# Antibody substitutions against a Reichenbachiella receiver domain

A helical tyrosine, contacted by both antibody chains, marks the binding site on this target, a response regulator receiver domain-containing protein from Reichenbachiella. All structures and binding changes described here come from computation, not measurement.

Target sequence: MLRKALIVDDEDDIGLMVSRILTKEGLQAEHVNRIAAAKDKVQDGEYQAYLLDLNLPDGTGFDLIPLIRAQSPNARVIVISAHDGVYEMERVAQEKVHTFIKKPFTKSQIIEAIQGLEVQ

Starting antibody Fv: VH: QITLKESGPTLVKPTQTLTLTCTVSGFSITNVLIHWIRQPPGKALEWLGVILNPYFRGYNAAFMSRLTITKDNSKNQVVLTMNNMDPVDTATYYCARLPGAIIKEAYWGQGTLVTVSS VL: DIQMTQSPSSLSASVGDRVTITCKASQDVSNALAWYQQKPGKAPKLLIYDATSLATGVPDRFSGSGYGTDFTFTISSLQPEDIATYFCQQLYSMPVTFGQGTKLEIK

Backbone model:
């Protein structure tokens, strides 16, 4: 059974690129480009990893984390964002984000972020 | 009572590696950003870097090639390693928790003066 | 990197005077700006966070104003214990950067 990942990023080219990287690493990857669509996916399915952009057209990616934790308390949350201020990083710490990846990113950063991801 | 305390050598010869340990009491560092900041005598503060966890470490580009910050959650300690020390690296070194979006307090260690000379 | 330019670099004033120090950011830092007091041989002490908010236990003679790029720190009535260096710190973007400091002395 493939490990599943949800990518939430409003830049479709980034969502496609990250999806291809994850698929080549043996994951089933799905991409949505706004919070509203991501909420539907979180409610309808279970993902082992969530790759979140913070700045989305309908709000902040941080708002998804409580919903993810309610559905999948042990899911790996990975943030991919252009914003790395102290206030944002403190929020990352408080939400127990596994990895923060600053844009622009490399393929190896995506691959390293999903290392040791559990099937359950 | 919250405290941060820097410990390590106070005198280092040029080219040697500096290792400083920040020991934290009063809160768990597990999900907390800990910064390293230095102040050369009579000069402005310089941010060196920050660590949250093994997957997130941020370094000042000016020091990136010779700077490593690590964290030992079981000991509640953060470690700064700086290679190839030079007399210009003489400074007081601080570990700190800075004000964030929710926690509006700052906690600084007392600082440790590191002198780099022959 | 966001450069913080502070002025003046030194200041001499009498007890009871109003003291004003400015800090200018090279880029918009929103309200992510703090002011610190540092006495010789001591770690910095937080006075103002979020540009305008007084930190816990700090006397109300200290205040801050500004948003974006232009920030002002004020001591409304200078006291003898206020002899120190004062500096701003932006927390908007890493690397975290600091003003060069203003050395405050009593006449």
């Amino acid at each position: 059974m493939l490990r599943k990942a949800l990518i939430v990023d409003d830049e479709d080219d980034i969502g496609l690129m990250v999806s291809r990287i994850l698929t080549k690493e043996g994951l089933q990857a799905e991409h949505v480009n706004r919070i509203a669509a991501a909420k539907d996916k979180v409610q309808d399915g279970e993902y082992q990893a969530y790759l979140l952009d913070l700045n989305l057209p309908d709000g902040t990616g941080f708002d998804l984390i409580p919903l993810i934790r309610a559905q999948s308390p042990n899911a790996r949350v990975i943030v991919i964002s252009a914003h790395d201020g102290v206030y944002e990083m403190e929020r990352v710490a408080q939400e127990k984000v596994h990895t923060f990846i600053k844009k622009p990113f490399t393929k190896s950063q995506i691959i390293e972020a999903i290392q040791g991801l559990e099937v359950q | 009572q919250i405290t941060l305390k820097e410990s390590g050598p106070t005198l280092v010869k040029p080219t040697q590696t500096l290792t400083l340990t920040c020991t934290v009491s009063g809160f768990s560092i597990t999900n907390v950003l800990i910064h390293w900041i230095r102040q050369p005598p009579g000069k402005a503060l310089e941010w060196l870097g920050v660590i949250l966890n093994p997957y997130f470490r941020g370094y000042n580009a000016a020091f990136m090639s010779r700077l490593t910050i690590t964290k030992d959650n079981s000991k509640n300690q953060v470690v700064l390693t700086m290679n190839n020390m030079d007399p210009v690296d003489t400074a007081t070194y601080y570990c700190a928790r800075l004000p964030g979006a929710i926690i509006k307090e700052a906690y600084w260690g007392q600082g440790t003066l590191v002198t780099v000379s022959s | 990197d966001i450069q913080m330019t502070q002025s003046p670099s030194s200041l001499s004033a009498s007890v009871g005077d109003r003291v004003t120090i400015t800090c200018k950011a090279s880029q918009d830092v929103s309200n992510a700006l703090a002011w610190y007091q540092q006495k010789p041989g001591k770690a910095p002490k937080l006075l103002i966070y979020d540009a305008t908010s007084l930190a816990t236990g700090v006397p109300d003679r200290f205040s801050g104003s500004g948003y974006g790029t232009d920030f002002t720190f004020t001591i409304s009535s200078l006291q003898p214990e206020d002899i120190a260096t004062y500096f701003c710190q932006q927390l908007y973007s890493m690397p975290v950067t600091f003003g060069q400091g203003t050395k405050l002395e009593i006449k």

Numbering is sequential along each chain. The prefixes H: and L: mark heavy- and light-chain residues, and target residues have no prefix. Initially, H:Ala101, L:Ala32 and L:Asp50 surround that tyrosine, Tyr87. The CDR-H3 backbone hydrogen-bonds to Glu90, and hydrophobic side chains cover Val86, Met89, Ala93 and Phe100. Each mutant is built from, and compared with, the best design so far.

1. The first mutant changes H:tyrosine 55 to phenylalanine and H:isoleucine 102 to threonine. The tyrosine has no lasting contact, while the isoleucine touches Gln94 and bonds to Glu90 through its backbone. Computed binding stays about level, and neither substitution is kept. H:Phe55 reaches His98 and Thr99, and H:Thr102 adds a hydrogen bond to Gln94, so extra contacts need not bring a gain.

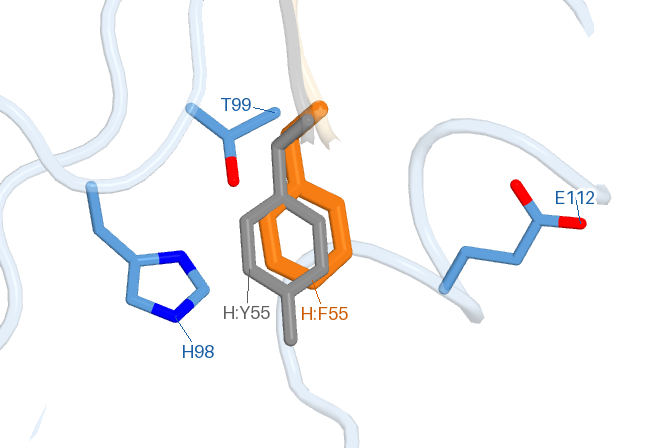
H:tyrosine 55 to phenylalanine, with the old side chain gray, the new one orange, and target His98, Thr99 and Glu112 blue. In every panel, a dashed line is a polar contact in that particular model; the discussion ignores those that don't recur across predictions.

2. H:isoleucine 102 to valine is paired with H:lysine 104 to arginine, replacing the Gln94 partner and a lysine that grazes Tyr87. Predicted affinity hardly moves, and the start stands. Valine, also branched and hydrophobic, preserves the isoleucine's contacts. The arginine finds no stable partner, and L:Ala32 leaves Tyr87.

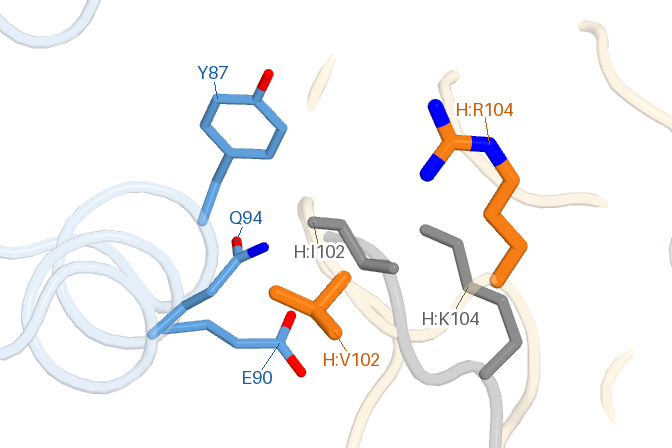
H:isoleucine 102 to valine and H:lysine 104 to arginine, with Tyr87, Glu90 and Gln94.

3. H:tyrosine 55 to asparagine accompanies L:leucine 91 to phenylalanine. The leucine rests against Val86, and their backbones share a hydrogen bond. The pair is expected to make little difference and is dropped. H:Asn55 hydrogen-bonds to His98, perhaps offsetting the loss of the Val86 bond and of the bond between L:Asp50 and Tyr87.

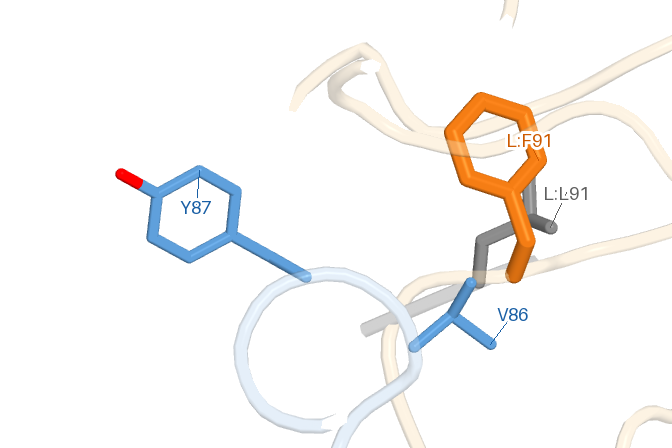
L:leucine 91 to phenylalanine, with Val86 and Tyr87.

4. H:tyrosine 55 to asparagine returns with H:phenylalanine 56 to tryptophan, where the old ring lies against Met89 and Phe100. This mutant is expected to enhance affinity and becomes the best design so far. Tryptophan keeps the same partners, the asparagine makes no persistent contact, and L:Tyr92 now engages His83. A small shift in docking may be responsible, but neither substitution is tested alone.

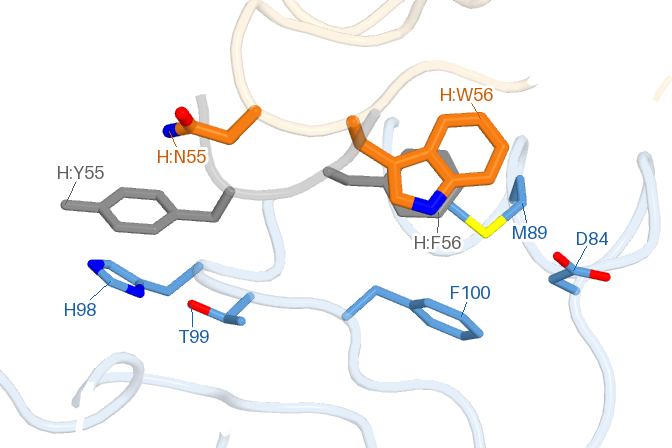
H:phenylalanine 56 to tryptophan and H:tyrosine 55 to asparagine, with Met89, His98 and Phe100.

5. L:asparagine 31 to isoleucine and L:alanine 32 to glutamate alter residues that respectively brush and rest on Tyr87. Computed binding goes up, and both are carried forward. Those contacts persist, and H:Ala101 gains Arg91. The contacts do not clearly explain the improvement, especially as L:Glu32 sits near the like charge of Glu88.

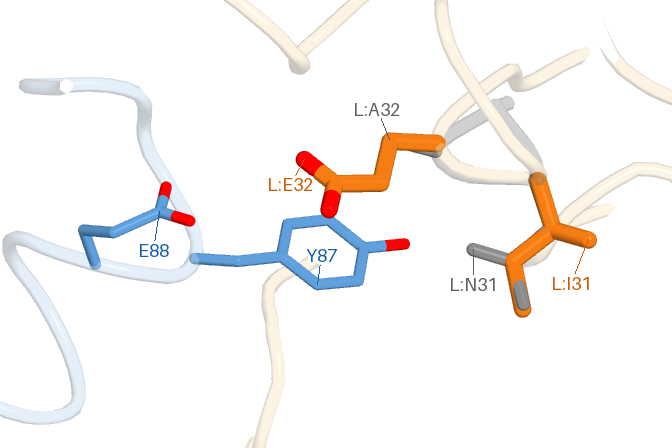
L:alanine 32 to glutamate and L:asparagine 31 to isoleucine, with Tyr87 and Glu88.

6. H:glycine 100 to tyrosine is combined with L:glutamate 32 to arginine. The glycine skims Tyr87 and Glu90, and the glutamate leans on Tyr87. The pair is expected to reduce affinity sharply and is discarded. No reliable complex emerges, so one can only suspect that the bulkier side chains crowd Tyr87.

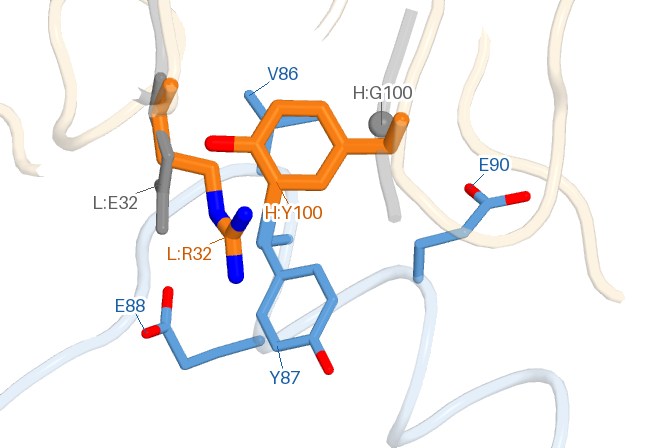
H:glycine 100 to tyrosine and L:glutamate 32 to arginine, with Val86, Tyr87, Glu88 and Glu90.

7. L:leucine 91 to arginine and L:tyrosine 92 to histidine replace the leucine covering Val86 and Tyr87 and the tyrosine beside His83. Computed binding falls steeply, and neither is retained. The model cannot place this mutant with confidence. Burying a charge against Val86 is one plausible cause.

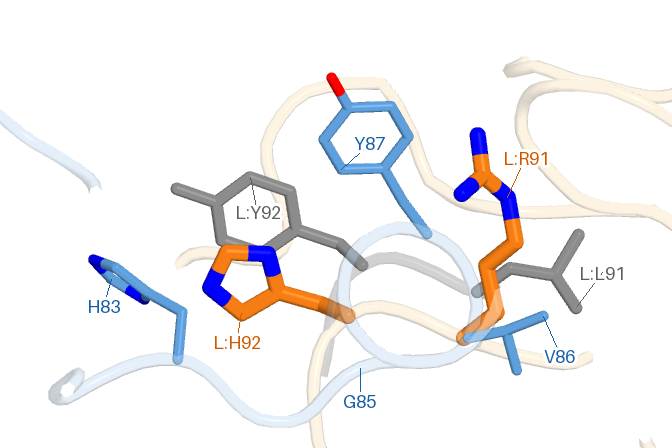
L:leucine 91 to arginine and L:tyrosine 92 to histidine, with His83, Gly85, Val86 and Tyr87.

8. H:proline 99 to leucine comes with H:alanine 101 to arginine. The proline lightly touches Val86 and Tyr87, while the alanine fits against Tyr87 and Arg91 and bonds to Glu90 through its backbone. The changes are expected to hurt greatly and are dropped. H:Arg101 only grazes Tyr87 and Glu88, and the loop's backbone bonds to Glu90 disappear. The loop probably shifts, and a new salt bridge from H:Arg97 to Glu90 does not compensate.

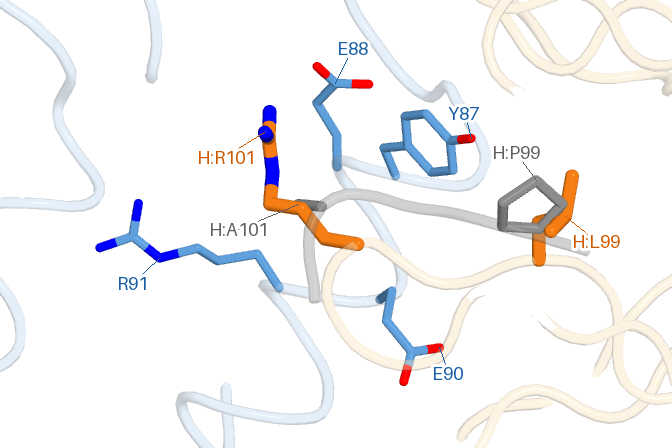
H:alanine 101 to arginine and H:proline 99 to leucine, with Tyr87, Glu88, Glu90 and Arg91.

9. H:isoleucine 102 to serine and L:methionine 94 to lysine replace side chains that touch Arg91 and Gln94, and Gly85 and Val86, respectively. Computed binding goes down, so the mutant is set aside. Serine hydrogen-bonds to Glu90 and lysine forms a salt bridge with Asp84, but these polar gains apparently fail to repay the lost packing.

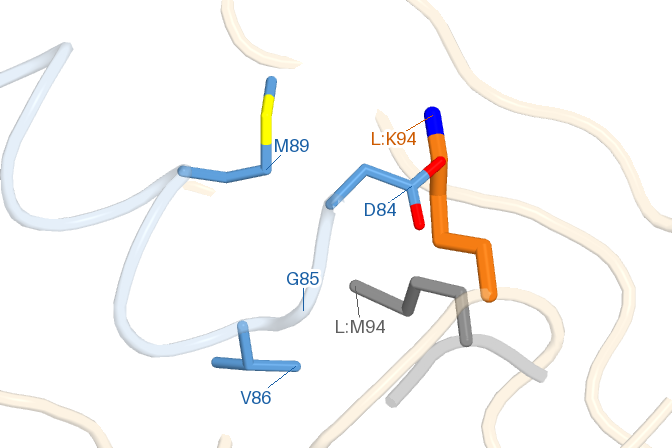
L:methionine 94 to lysine, with Asp84, Gly85, Val86 and Met89.

10. H:leucine 33 to histidine joins L:leucine 91 to alanine. The former leucine contacts Met89 and Glu90, the latter Val86 and Tyr87. A large loss of affinity is predicted, and both leucines stay. Histidine no longer reaches Glu90, nor alanine Tyr87, suggesting that the helix needs fuller hydrophobic cover.

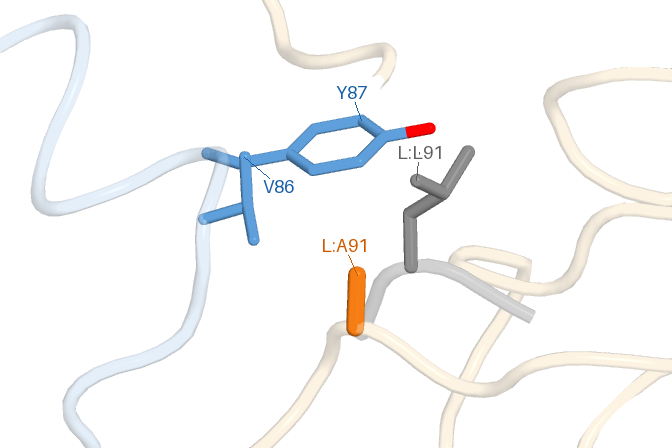
L:leucine 91 to alanine, with Val86 and Tyr87.

11. H:tryptophan 56 to asparagine is made with H:glycine 58 to arginine. The tryptophan lies on Phe100, and the glycine has no regular partner. Computed binding goes up markedly, making this the best design so far. H:Asn56 hydrogen-bonds to the backbone of His98 and Phe100. H:Arg58 lies along Met89, forms a salt bridge with Asp84 and also bonds to the Phe100 backbone, while L:Met94 gains a backbone bond to Asp84. Together, the polar side chains probably satisfy an exposed strand edge and the nearby acid.

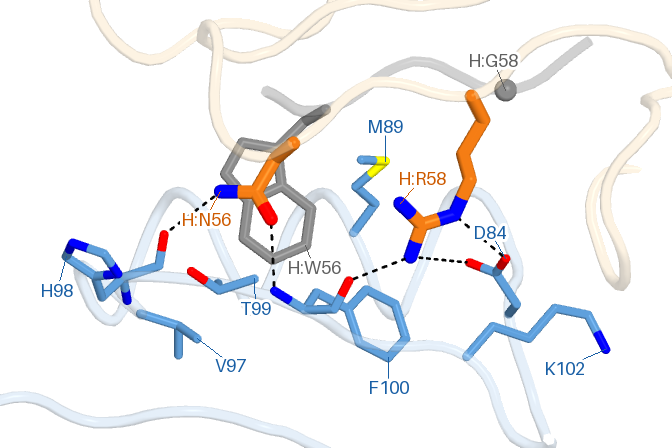
H:tryptophan 56 to asparagine and H:glycine 58 to arginine, with Asp84, Met89, His98 and Phe100.

12. H:histidine 35 to tyrosine and H:asparagine 56 to glycine change a Val86 contact and the residue bonded to His98 and Phe100. The mutant is expected to reduce affinity severely and is not kept. Glycine has no side chain to make those bonds, and tyrosine only skims Val86. Either loss could contribute.

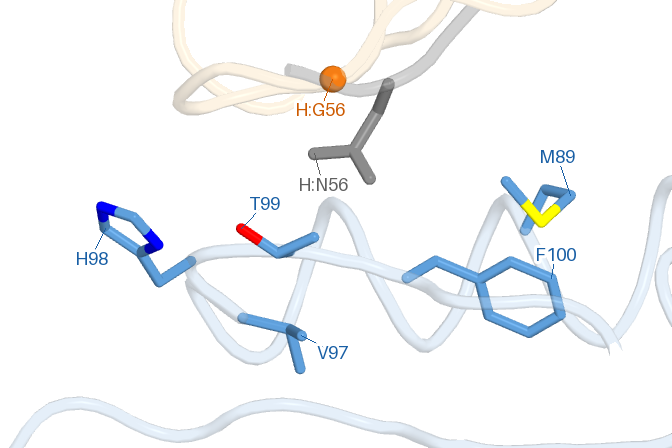
H:asparagine 56 to glycine, with Met89, His98, Thr99 and Phe100.

13. H:leucine 52 to tryptophan and L:leucine 91 to tyrosine put aromatic rings where leucines meet Ala93 and the Val86–Tyr87 pair. Computed binding drops a long way, and the leucines remain. Tryptophan adds Val92 and Val97, but tyrosine misses Tyr87, and hydrogen bonds to Phe100 and His83 vanish elsewhere. The larger rings may push the interface out of register.

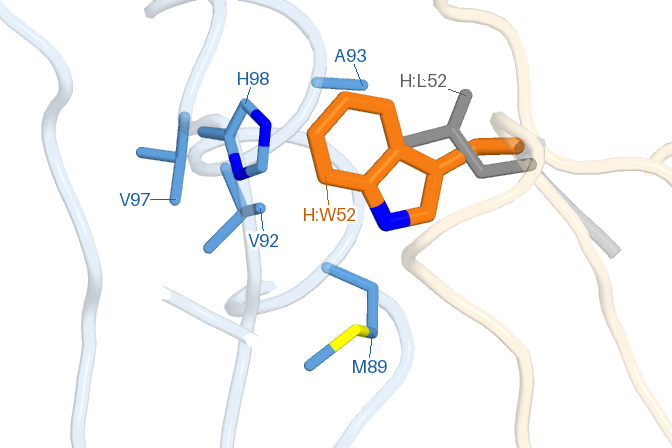
H:leucine 52 to tryptophan, with Val92, Ala93 and Val97.

14. H:asparagine 56 to isoleucine and H:arginine 58 to phenylalanine replace the polar partners of the strand edge and Asp84. This is expected to hurt, and neither is adopted. Both new side chains touch Phe100, and phenylalanine also meets Asp84 and Met89. Nonpolar contact seems a poor exchange for the hydrogen bonds and salt bridge.

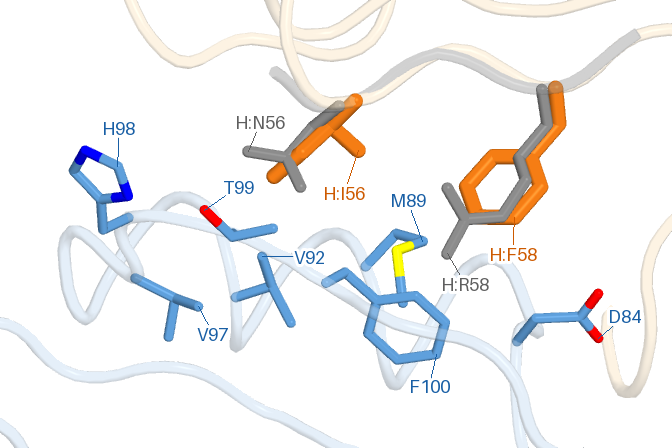
H:asparagine 56 to isoleucine and H:arginine 58 to phenylalanine, with Asp84, Met89 and Phe100.

15. H:leucine 33 to arginine is tested with H:asparagine 55 to lysine. The leucine sits against Met89 and Glu90, and the asparagine brushes His98 and Thr99. Predicted affinity is much lower, and the mutant is rejected. Its binding geometry is uncertain, though a long charged side chain may fit poorly against Met89.

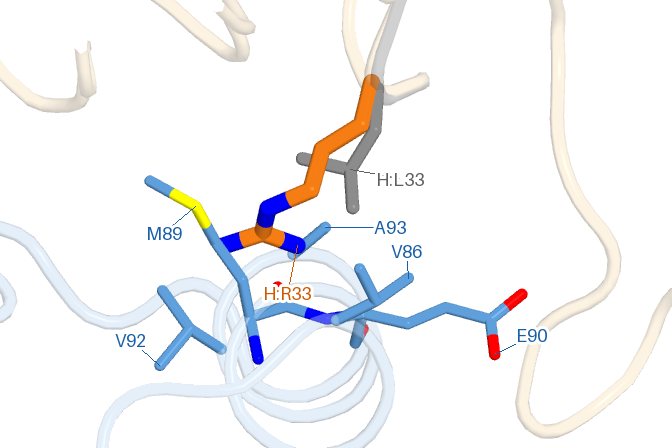
H:leucine 33 to arginine, overlaid on the earlier design's pose, with Val86, Met89 and Glu90.

16. H:asparagine 55 to tryptophan accompanies H:isoleucine 103 to valine. The asparagine is at the fringe of His98 and Thr99, and the isoleucine both touches Glu90 and bonds to it through the backbone. Computed binding is essentially unchanged, and neither is taken up. Tryptophan rests on His98 and valine keeps the backbone bond, which may matter more than the side chain there.

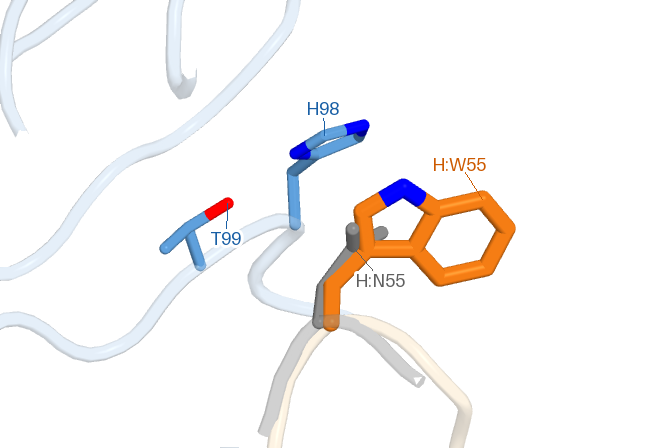
H:asparagine 55 to tryptophan, with His98 and Thr99.

The best design overall is mutant 11, which is predicted to bind far better than the start. It differs from the start by H:Asn55, H:Asn56, H:Arg58, L:Ile31 and L:Glu32.

Final sequence: VH: QITLKESGPTLVKPTQTLTLTCTVSGFSITNVLIHWIRQPPGKALEWLGVILNPNNRRYNAAFMSRLTITKDNSKNQVVLTMNNMDPVDTATYYCARLPGAIIKEAYWGQGTLVTVSS VL: DIQMTQSPSSLSASVGDRVTITCKASQDVSIELAWYQQKPGKAPKLLIYDATSLATGVPDRFSGSGYGTDFTFTISSLQPEDIATYFCQQLYSMPVTFGQGTKLEIK

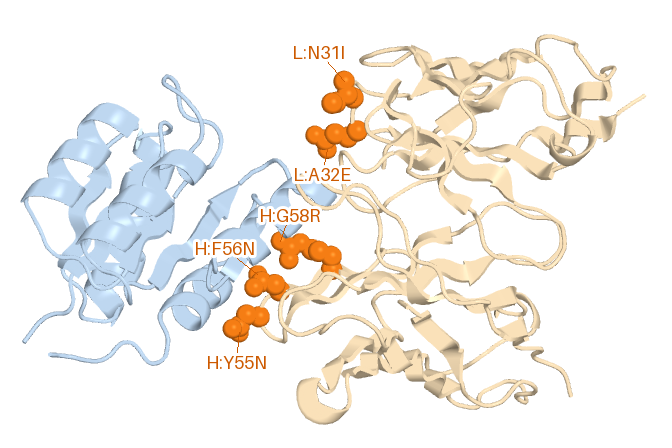
The final complex, with the target pale blue, the antibody pale orange, and side chains that differ from the start as orange spheres.

The predictions favor medium-sized hydrophobic side chains along the target helix: H:Leu33 on Met89, H:Leu52 on Ala93, and L:Leu91 and L:Met94 around Val86, which H:His35 also touches. They favor a CDR-H3 with small residues at H:100 and H:101, whose backbone from H:101 to H:103 bonds to Glu90. Tyr87 is held by H:Ala101, L:Glu32, L:Asp50 and L:Leu91. Beside the helix, the preference turns polar, with H:Asn56 and H:Arg58 bonding to the strand edge and the arginine pairing with Asp84.

Position H:55 accepts varied side chains, and H:102 and H:103 tolerate valine. Judged from paired substitutions, the predictions disfavor adding bulk to H:99 through H:101, placing charges at the hydrophobic helix contacts, enlarging H:52 and L:91 together, and removing the polar side chains at H:56 and H:58.